Mutations in an antibody Fv modelled against S-adenosylmethionine decarboxylase

The target is S-adenosylmethionine decarboxylase from Flavobacteriaceae, an enzyme of polyamine synthesis. The site spans helical segments, the end of a strand and a loop near the C-terminus. All structures and effects on binding come from computational prediction, and none has been measured.

Target sequence, possibly a single domain: MEKKLNYTEVQPQMFHYETWVDTANENILKDLLEKIIISSGFTVVSFSEHYFPVKGYTCIWLLAESHVALHTFPEKETSFVQVSSCNSEKLELFKQAPFLNTL

Starting Fv: VH: EVQLEESGGGLVTPGGSLRLSCAASGYSDELRLESWVRQTPEKRLEWVAFIIDFIGYTSYPDTVKGRFTISRDDAKNTLYLQMSSLQSEDTAMYYCTRIEYNNYLYWGRGTTLTVSS VL: QAVVTQESALTTSPGETVTLTCRSSTGAITDDNFVNWVQEKPDHLFTGLIGAMNNREAGVPVRFSGSLIGGKAALTITGAQTEDEAIYFCALGYKKHMVFGGGTKLTVL

This is the structural model for those sequences.
């Protein structure tokens, strides 16, 4: 029986959170999300945003180990928030903030 | 560390108005959710307003929407509940509550509102 | 409109483990719900116990813990003590609304 060298591939783990909120007000959501991002211990690397011609707003915070995305749908008075991170502790802090749950 | 003290309760006739106040002592982060919660004579707890202070977002249940207004004076560190068109069903002990970002939950000692003829 | 249901009363003894539950009429409780637990003692003294489903408040004894079990929020008291006799409310925050359960009267004999 030959001795096979085992290559152990280190698999990145990504943790995800997504939720819908019942407002499309991008200024309120942007300010709230940025505060939650920073308070959760994430480091913001860059920020990109865009207003679409039909109505709607999209932005993304690129974080050191993560990202947060916001998509608004003004015609439905709703918005989608999505977070992906390899840091489960910071993501849990983000999810535990008592504010998105109430929108 | 944060202490909440309600005041302004009393006896009011139906249709009347009253403003409740909640003075907070102690410092906390600007990112917080503050609310008014009432306990009815039947011992049910009902929220009647909340505000997310950093962004000024407010919400009310249908039972009080249009009659109650939550507001805050940051200089005085005081939360208000302006109530109008009061009805007998509004009789309750009213509490101010606060949830800070780090999930600290604070409740005041309450102030009594009685709406009676 | 959501209705939040709790056991109306539970009885336990000192040293026993007891679990109180909180269920929503609209479906399973998930990460999208803000859940907290509060204790009411005589003379209308309300004390926050658990925030964000499982975060124990400062100064709350470690015997209190919060969890999500089978789509219900749960408050567990491991090793109940006589001073834990109280009424326990859960509150559920979701989509512009906060709803309280009816409260569970815990008797410790």
């Amino acid at each position: 029986m030959e001795k096979k060298l085992n290559y152990t591939e280190v698999q990145p783990q990504m943790f995800h959170y997504e939720t819908w909120v019942d407002t499309a007000n991008e200024n309120i959501l942007k300010d709230l999300l940025e505060k939650i991002i920073i308070s959760s211990g994430f480091t913001v690397v860059s920020f990109s945003e865009h207003y679409f011609p039909v109505k709607g707003y999209t932005c993304i915070w690129l974080l050191a180990e993560s990202h947060v995305a916001l998509h608004t749908f003004p015609e439905k008075e709703t918005s989608f928030v999505q977070v992906s991170s390899c840091n489960s502790e910071k993501l849990e802090l983000f999810k535990q903030a008592p504010f998105l749950n109430t929108l | 560390e944060v202490q909440l003290e309600e005041s302004g309760g009393g006896l009011v006739t139906p249709g009347g108005s009253l403003r409740l106040s909640c003075a907070a002592s102690g410092y906390s982060d600007e990112l917080r959710l503050e609310s008014w919660v009432r306990q009815t004579p039947e011992k049910r707890l009902e929220w009647v307003a909340f505000i997310i202070d950093f962004i000024g977002y407010t919400s009310y249940p249908d039972t009080v929407k249009g009659r109650f207004t939550i507001s805050r004076d940051d200089a005085k560190n005081t939360l208000y509940l302006q109530m109008s068109s009061l009805q007998s069903e509004d009789t309750a002990m009213y509490y101010c509550t606060r949830i800070e970002y780090n999930n600290y939950l604070y409740w005041g000692r309450g102030t009594t509102l009685t709406v009676s003829s | 409109q959501a209705v939040v249901t709790q056991e109306s009363a539970l009885t336990t003894s000192p040293g026993e483990t007891v679990t109180l539950t909180c269920r929503s009429s609209t479906g399973a409780i998930t990460d999208d719900n803000f859940v907290n637990w509060v204790q009411e003692k005589p003379d209308h003294l309300f004390t926050g116990l658990i925030g964000a489903m499982n975060n124990r408040e400062a100064g709350v004894p470690v015997r209190f813990s919060g969890s999500l079990i089978g789509g219900k929020a749960a408050l567990t008291i491991t090793g109940a003590q006589t001073e834990d006799e109280a009424i326990y409310f859960c509150a559920l925050g979701y989509k512009k609304h906060m709803v309280f359960g009816g409260g569970t009267k815990l008797t410790v004999l």

Numbering is sequential along each chain. The prefixes H: and L: mark the binder's heavy and light chains, and unprefixed residues belong to the target. Each design is made from, and compared with, the best so far, called the parent.

The first design is H:Asp29Ala + L:Asp32Gly. H:Asp29, in CDR-H1, has no steady contact, while L:Asp32, in CDR-L1, hydrogen-bonds to Tyr17 and Thr19 and, through its backbone, to Asn101. Following these mutations, the binder is predicted to bind less tightly. H:Ala29 stays uninvolved and L:Gly32 only grazes Asn101, so the missing polar contacts may contribute.

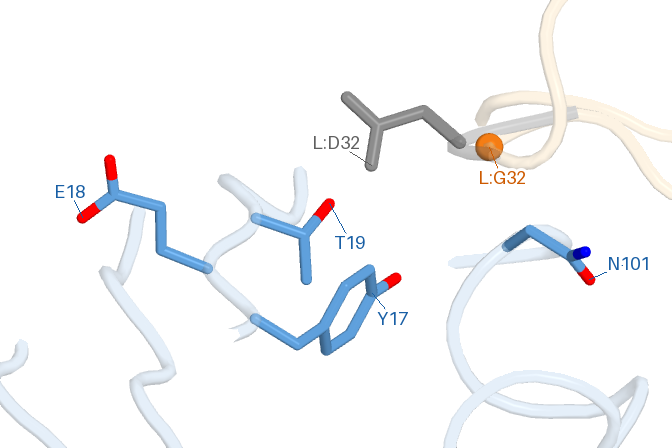
L:Asp32Gly near Tyr17, Thr19 and Asn101, with the old side chain gray, the new residue orange and target residues blue. Only one of the repeated predictions is pictured each time, with dashes for its possible hydrogen bonds; the description keeps to bonds found in a majority of the models.

Next, H:Leu31Met + H:Ile52Val alters a CDR-H1 leucine lying against Lys35 and Phe99 and a CDR-H2 isoleucine also on Phe99. Benchmarked against the parent, the variant ranks lower for predicted binding. The methionine adds Leu32, but the shorter valine leaves Phe99 and only brushes Thr102. Poorer coverage of the aromatic ring is a possible cause.

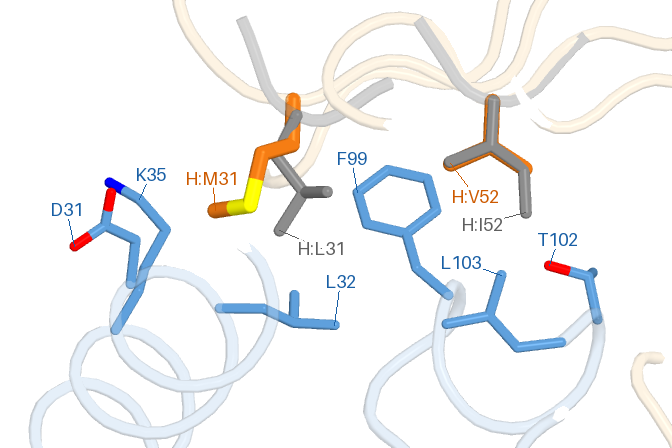
H:Leu31Met + H:Ile52Val near Leu32, Lys35 and Phe99, with the old binder laid onto the new pose.

H:Leu31Glu + H:Tyr57Glu replaces the same leucine and a CDR-H2 tyrosine that rests on Leu103. If edited this way, the binder is expected to bind far less strongly. No reliable pose emerges. Carboxylates are costly to bury against nonpolar groups, which may outweigh any attraction to Lys35.

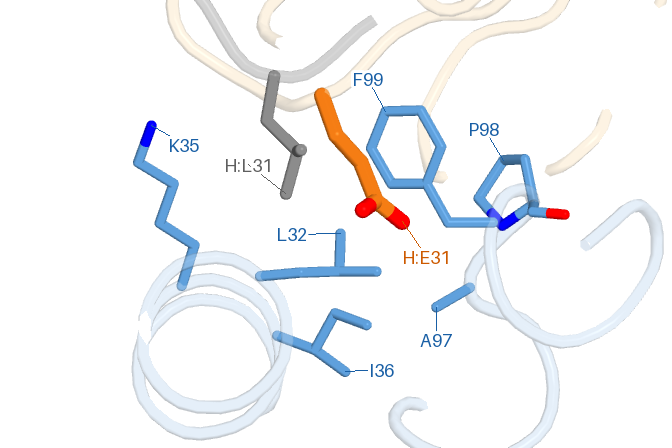
H:Leu31Glu beside Leu32, Lys35, Ile36 and Phe99.

In H:Leu33Ser + L:Phe34Asp, the original CDR-H1 leucine contacts Phe99, and the CDR-L1 phenylalanine contacts Pro98 and Asn101. With both mutations in place, the binder appears to fall far short of the parent, and its position is uncertain. Small polar side chains probably cannot replace the hydrophobic cover on this target loop.

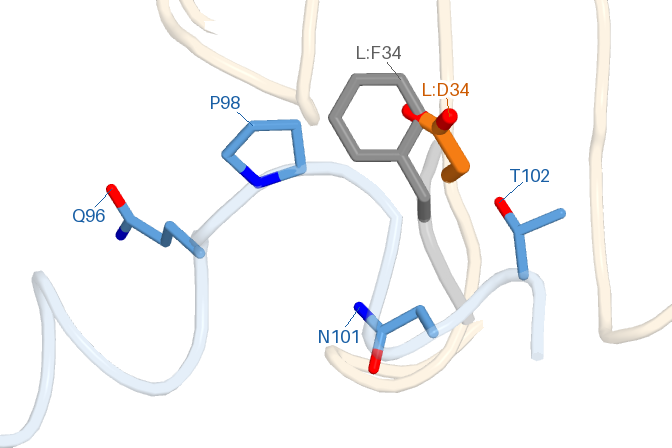
L:Phe34Asp beside Gln96, Pro98, Asn101 and Thr102.

H:Ile52Pro + H:Tyr57Arg changes the CDR-H2 residues on Phe99 and Leu103. In silico, the pair should sharply lower affinity. The complex cannot be modelled with confidence. Proline may distort the binder's loop, and arginine brings charge to a nonpolar contact.

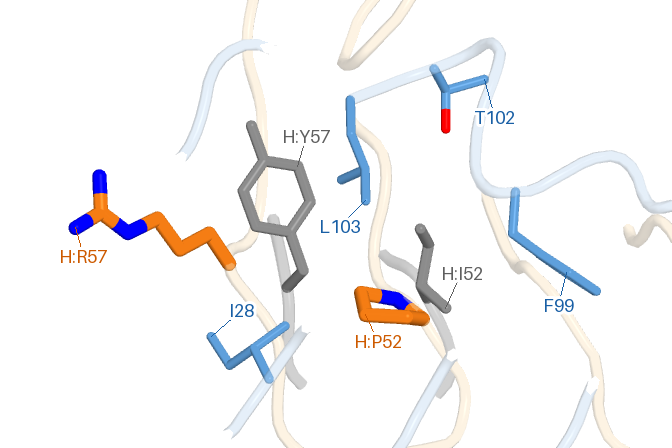
H:Ile52Pro + H:Tyr57Arg near Phe99 and Leu103, with the variant laid onto the earlier design's pose.

H:Asn103Tyr + L:Asp31Trp replaces a CDR-H3 hydrogen bond partner of the Gln96 backbone and a CDR-L1 salt bridge partner of the target's Lys95. Against the target, this form is predicted to perform worse than the parent. The tyrosine only skims Gln96, Ala97 and Pro98, and the tryptophan finds no steady partner. The rings seem to give up polar interactions for little packing.

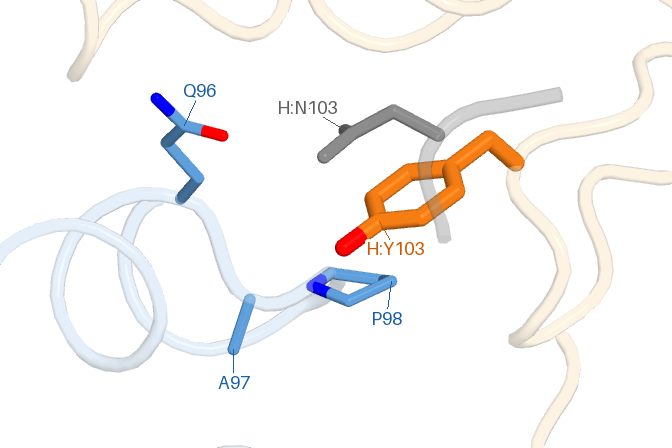
H:Asn103Tyr beside Gln96, Ala97 and Pro98.

H:Tyr57Arg + H:Tyr101Asn combines the change at the Leu103 contact with one in CDR-H3. H:Tyr101 lies against Ser39 and Ala97 and hydrogen-bonds to Ser40 and the Leu93 backbone. Following these mutations, predicted binding is much weaker, with no dependable pose. Asparagine may be too short and polar for this space, although the arginine was also present in an earlier steep decline.

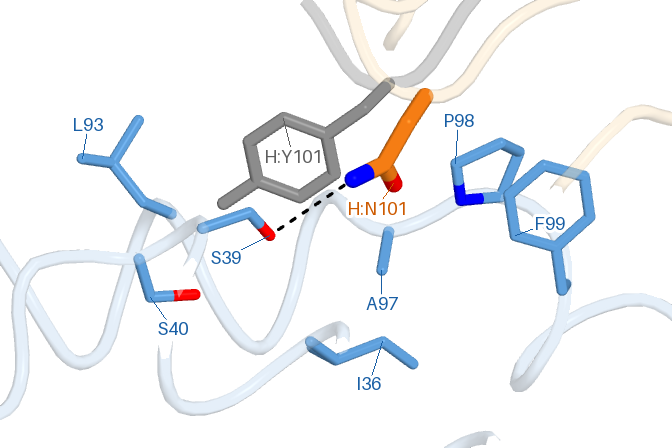
H:Tyr101Asn near Ser39, Ser40, Leu93 and Ala97.

H:Leu31Tyr + H:Tyr101His revisits the leucine on Lys35 and Phe99 and the tyrosine between Ser39 and Ala97. Benchmarked against the parent, the variant ranks lower in computed binding. H:Tyr31 keeps the leucine's partners and adds Ser39, whereas H:His101 retains only Ser39. Lost packing on Ala97 or extra bulk at H:31 could be responsible.

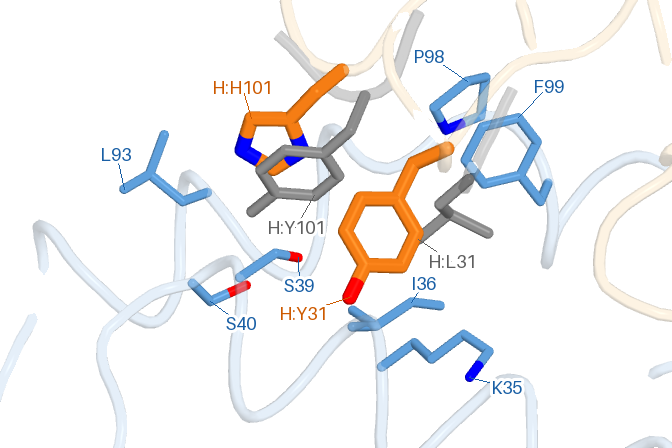
H:Leu31Tyr + H:Tyr101His near Lys35, Ser39, Ser40 and Phe99.

H:Asp29Tyr + L:Lys96Ser pairs a noncontacting position with a CDR-L3 lysine. That lysine touches Asp22 and Leu103, hydrogen-bonds to the Asp22 backbone and forms a backbone-to-backbone bond with Thr102. If so edited, the binder is predicted to bind far less strongly. Its placement becomes unreliable. Serine lacks the reach and positive charge that plausibly suit Asp22, though the tyrosine may share responsibility.

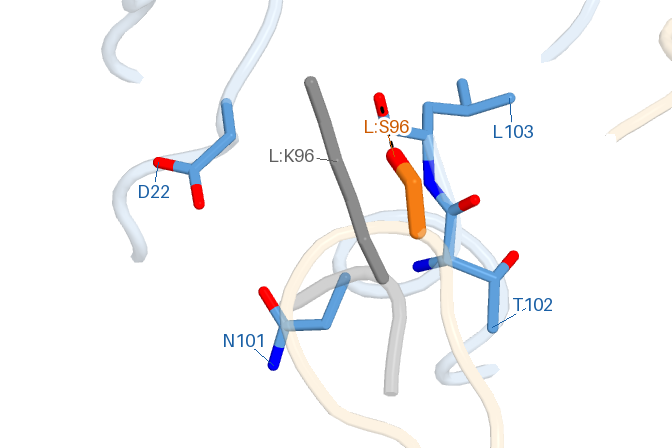
L:Lys96Ser beside Asp22, Thr102 and Leu103.

H:Tyr101Met + L:Glu57Met replaces the hydrogen-bonding tyrosine on Ser39 and Ala97, along with a CDR-L2 glutamate that has no steady contact. With these in place, the binder appears in the model to outbind the parent, and both are carried forward. H:Met101 keeps the packing on Ser39 and Ala97 without the hydrogen bonds, and L:Met57 makes no steady contact. Nonpolar fit at H:101 may matter more than hydrogen bonding, but the gain cannot be assigned to either mutation alone.

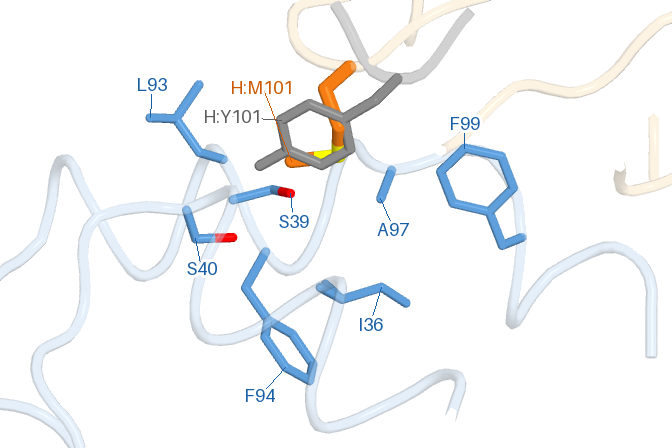
H:Tyr101Met near Ile36, Ser39, Ser40 and Ala97.

H:Leu31Phe + L:Asp32Gly is made in this new parent, where the leucine contacts Leu32, Lys35, Ile36 and Phe99 and the aspartate bonds to Asn101 through its backbone. In silico, the mutations should greatly lower affinity. The glycine keeps the backbone bond. The phenylalanine exchanges Ile36 for Asp31, H:Ile52 leaves Phe99, and H:Phe54 shifts off Asp31 and Lys35. The ring may be displacing neighboring packing, though glycine could also loosen CDR-L1.

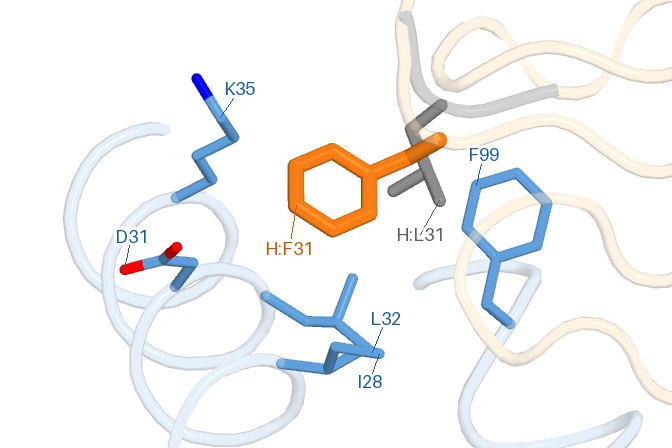
H:Leu31Phe near Asp31, Leu32, Lys35 and Phe99, with the old binder laid onto the new pose.

H:Phe54Val + L:Val35Pro changes a CDR-H2 ring lying on Asp31 and Lys35 and a CDR-L1 valine without steady contact. Against the target, this form is predicted to perform better, and it becomes the parent. H:Val54 keeps only Lys35, and the proline does not engage the target. Elsewhere, H:Asn103 gains Pro98, L:Asp32 packs against Asn101 and L:Phe34 gains Thr102, while L:Lys95 loses its backbone bond to Asn101. Reduced bulk or a stiffer CDR-L1 may let the binder seat more closely.

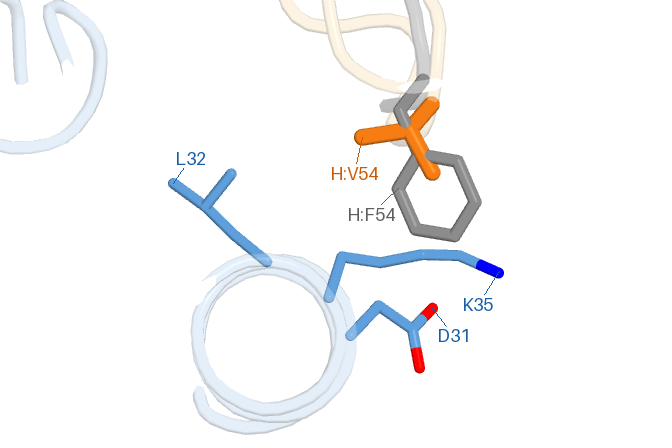
H:Phe54Val beside Asp31, Leu32 and Lys35.

In H:Ile55Val + L:Gly93Gln, the CDR-H2 isoleucine contacts Ile28 and Leu32, and the CDR-L3 glycine has no steady partner. Following these mutations, the binder is expected to bind more tightly, so both are kept. H:Val55 lies along Asp31, Leu32 and Lys35, H:Tyr57 picks up Ile28, and L:Gln93 takes over Thr102 from L:Phe34. The valine may fit the helix better, and the glutamine may fill a gap.

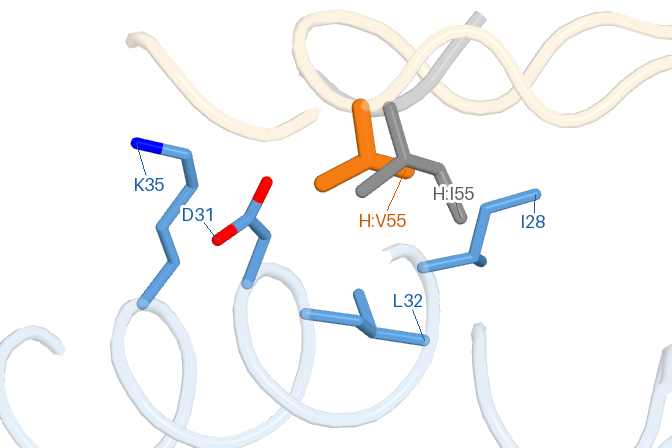
H:Ile55Val beside Ile28, Asp31, Leu32 and Lys35.

H:Leu31Trp + H:Ile52Val alters the leucine among Leu32, Lys35, Ile36 and Phe99 and the isoleucine on Phe99. Benchmarked against the parent, the variant ranks far lower for predicted binding. It yields no trustworthy pose. Tryptophan is probably too large here, and valine may again cover Phe99 poorly.

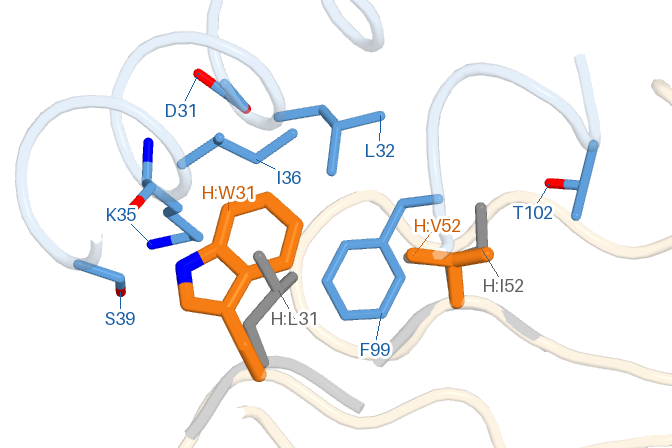
H:Leu31Trp + H:Ile52Val near Leu32, Lys35, Ile36 and Phe99, with the variant laid onto the earlier design's pose.

H:Arg32Tyr + H:Ile52Leu changes a CDR-H1 arginine that grazes Phe99 and the isoleucine packed against it. If edited this way, the binder is predicted to bind much less strongly. The tyrosine also only grazes Phe99, while H:Leu52 keeps Phe99 and adds Leu32. H:Leu31 loses Leu32, H:Val55 loses Lys35 and H:Tyr57 loses Ile28, but other contacts form, and these shifts do not readily explain so large a drop.

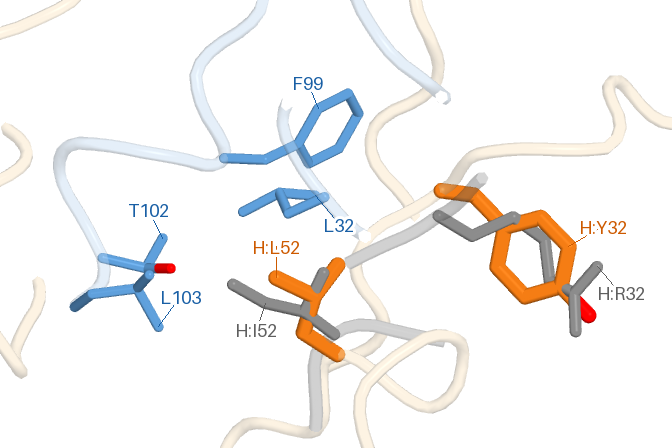
H:Arg32Tyr + H:Ile52Leu near Leu32, Phe99 and Thr102.

H:Ile52Leu + H:Asn103Gly replaces the isoleucine on Phe99 and the asparagine that bonds to the Gln96 backbone and touches Pro98. With both in place, the binder appears to underperform the parent in the prediction. The glycine loses that bond and barely reaches either residue. H:Leu52 again adds Leu32, with the same losses at H:Leu31, H:Val55 and H:Tyr57. This recurrence suggests that leucine's different branching disturbs neighboring packing.

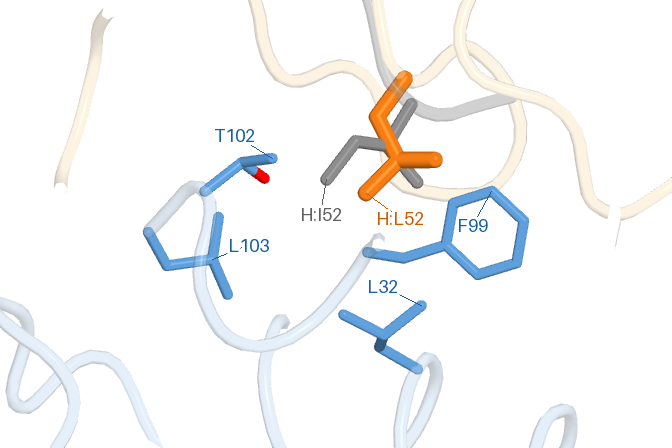
H:Ile52Leu beside Leu32, Phe99, Thr102 and Leu103.

The best design overall carries H:Phe54Val + H:Ile55Val + H:Tyr101Met + L:Val35Pro + L:Glu57Met + L:Gly93Gln. Its predicted binding is far better than that of the starting Fv, and its interface is modelled with confidence.

Final Fv: VH: EVQLEESGGGLVTPGGSLRLSCAASGYSDELRLESWVRQTPEKRLEWVAFIIDVVGYTSYPDTVKGRFTISRDDAKNTLYLQMSSLQSEDTAMYYCTRIEMNNYLYWGRGTTLTVSS VL: QAVVTQESALTTSPGETVTLTCRSSTGAITDDNFPNWVQEKPDHLFTGLIGAMNNRMAGVPVRFSGSLIGGKAALTITGAQTEDEAIYFCALQYKKHMVFGGGTKLTVL

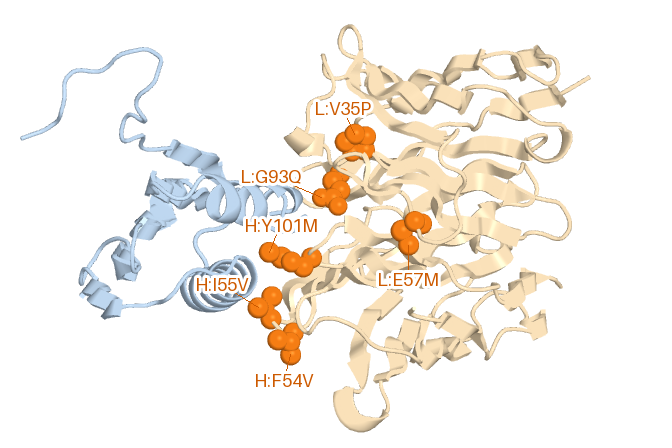
The final complex, with the target pale blue, the binder pale orange and side chains that differ from the start as orange spheres.

Because mutations were tested in pairs, preferences at single positions remain inferences. The predictions favor close nonpolar packing around Phe99 and the adjacent helix, carried by H:Leu31, H:Leu33 and H:Ile52, with compact valines at H:54 and H:55 and methionine at H:101 against Ser39 and Ala97. They favor keeping aromatic rings at H:57, on Ile28 and Leu103, and at L:34, on Pro98. Around this core, the best model places H:Asn103 at the Gln96 backbone, H:Phe50 and L:Gln93 on Thr102, H:Glu30 in a salt bridge with Lys35, and L:Lys95 and L:Lys96 at Asp22.

The predictions disfavor designs with aromatic bulk at H:31, charge at H:31, H:57 or L:34, or short polar side chains at H:33, H:101 or L:96. Every design replacing H:Ile52, H:Asn103 or L:Asp32 also ranks lower. Overall they favor side chains sized to the hydrophobic patch, with the polar contacts to Asp22 and Gln96 preserved at its edge.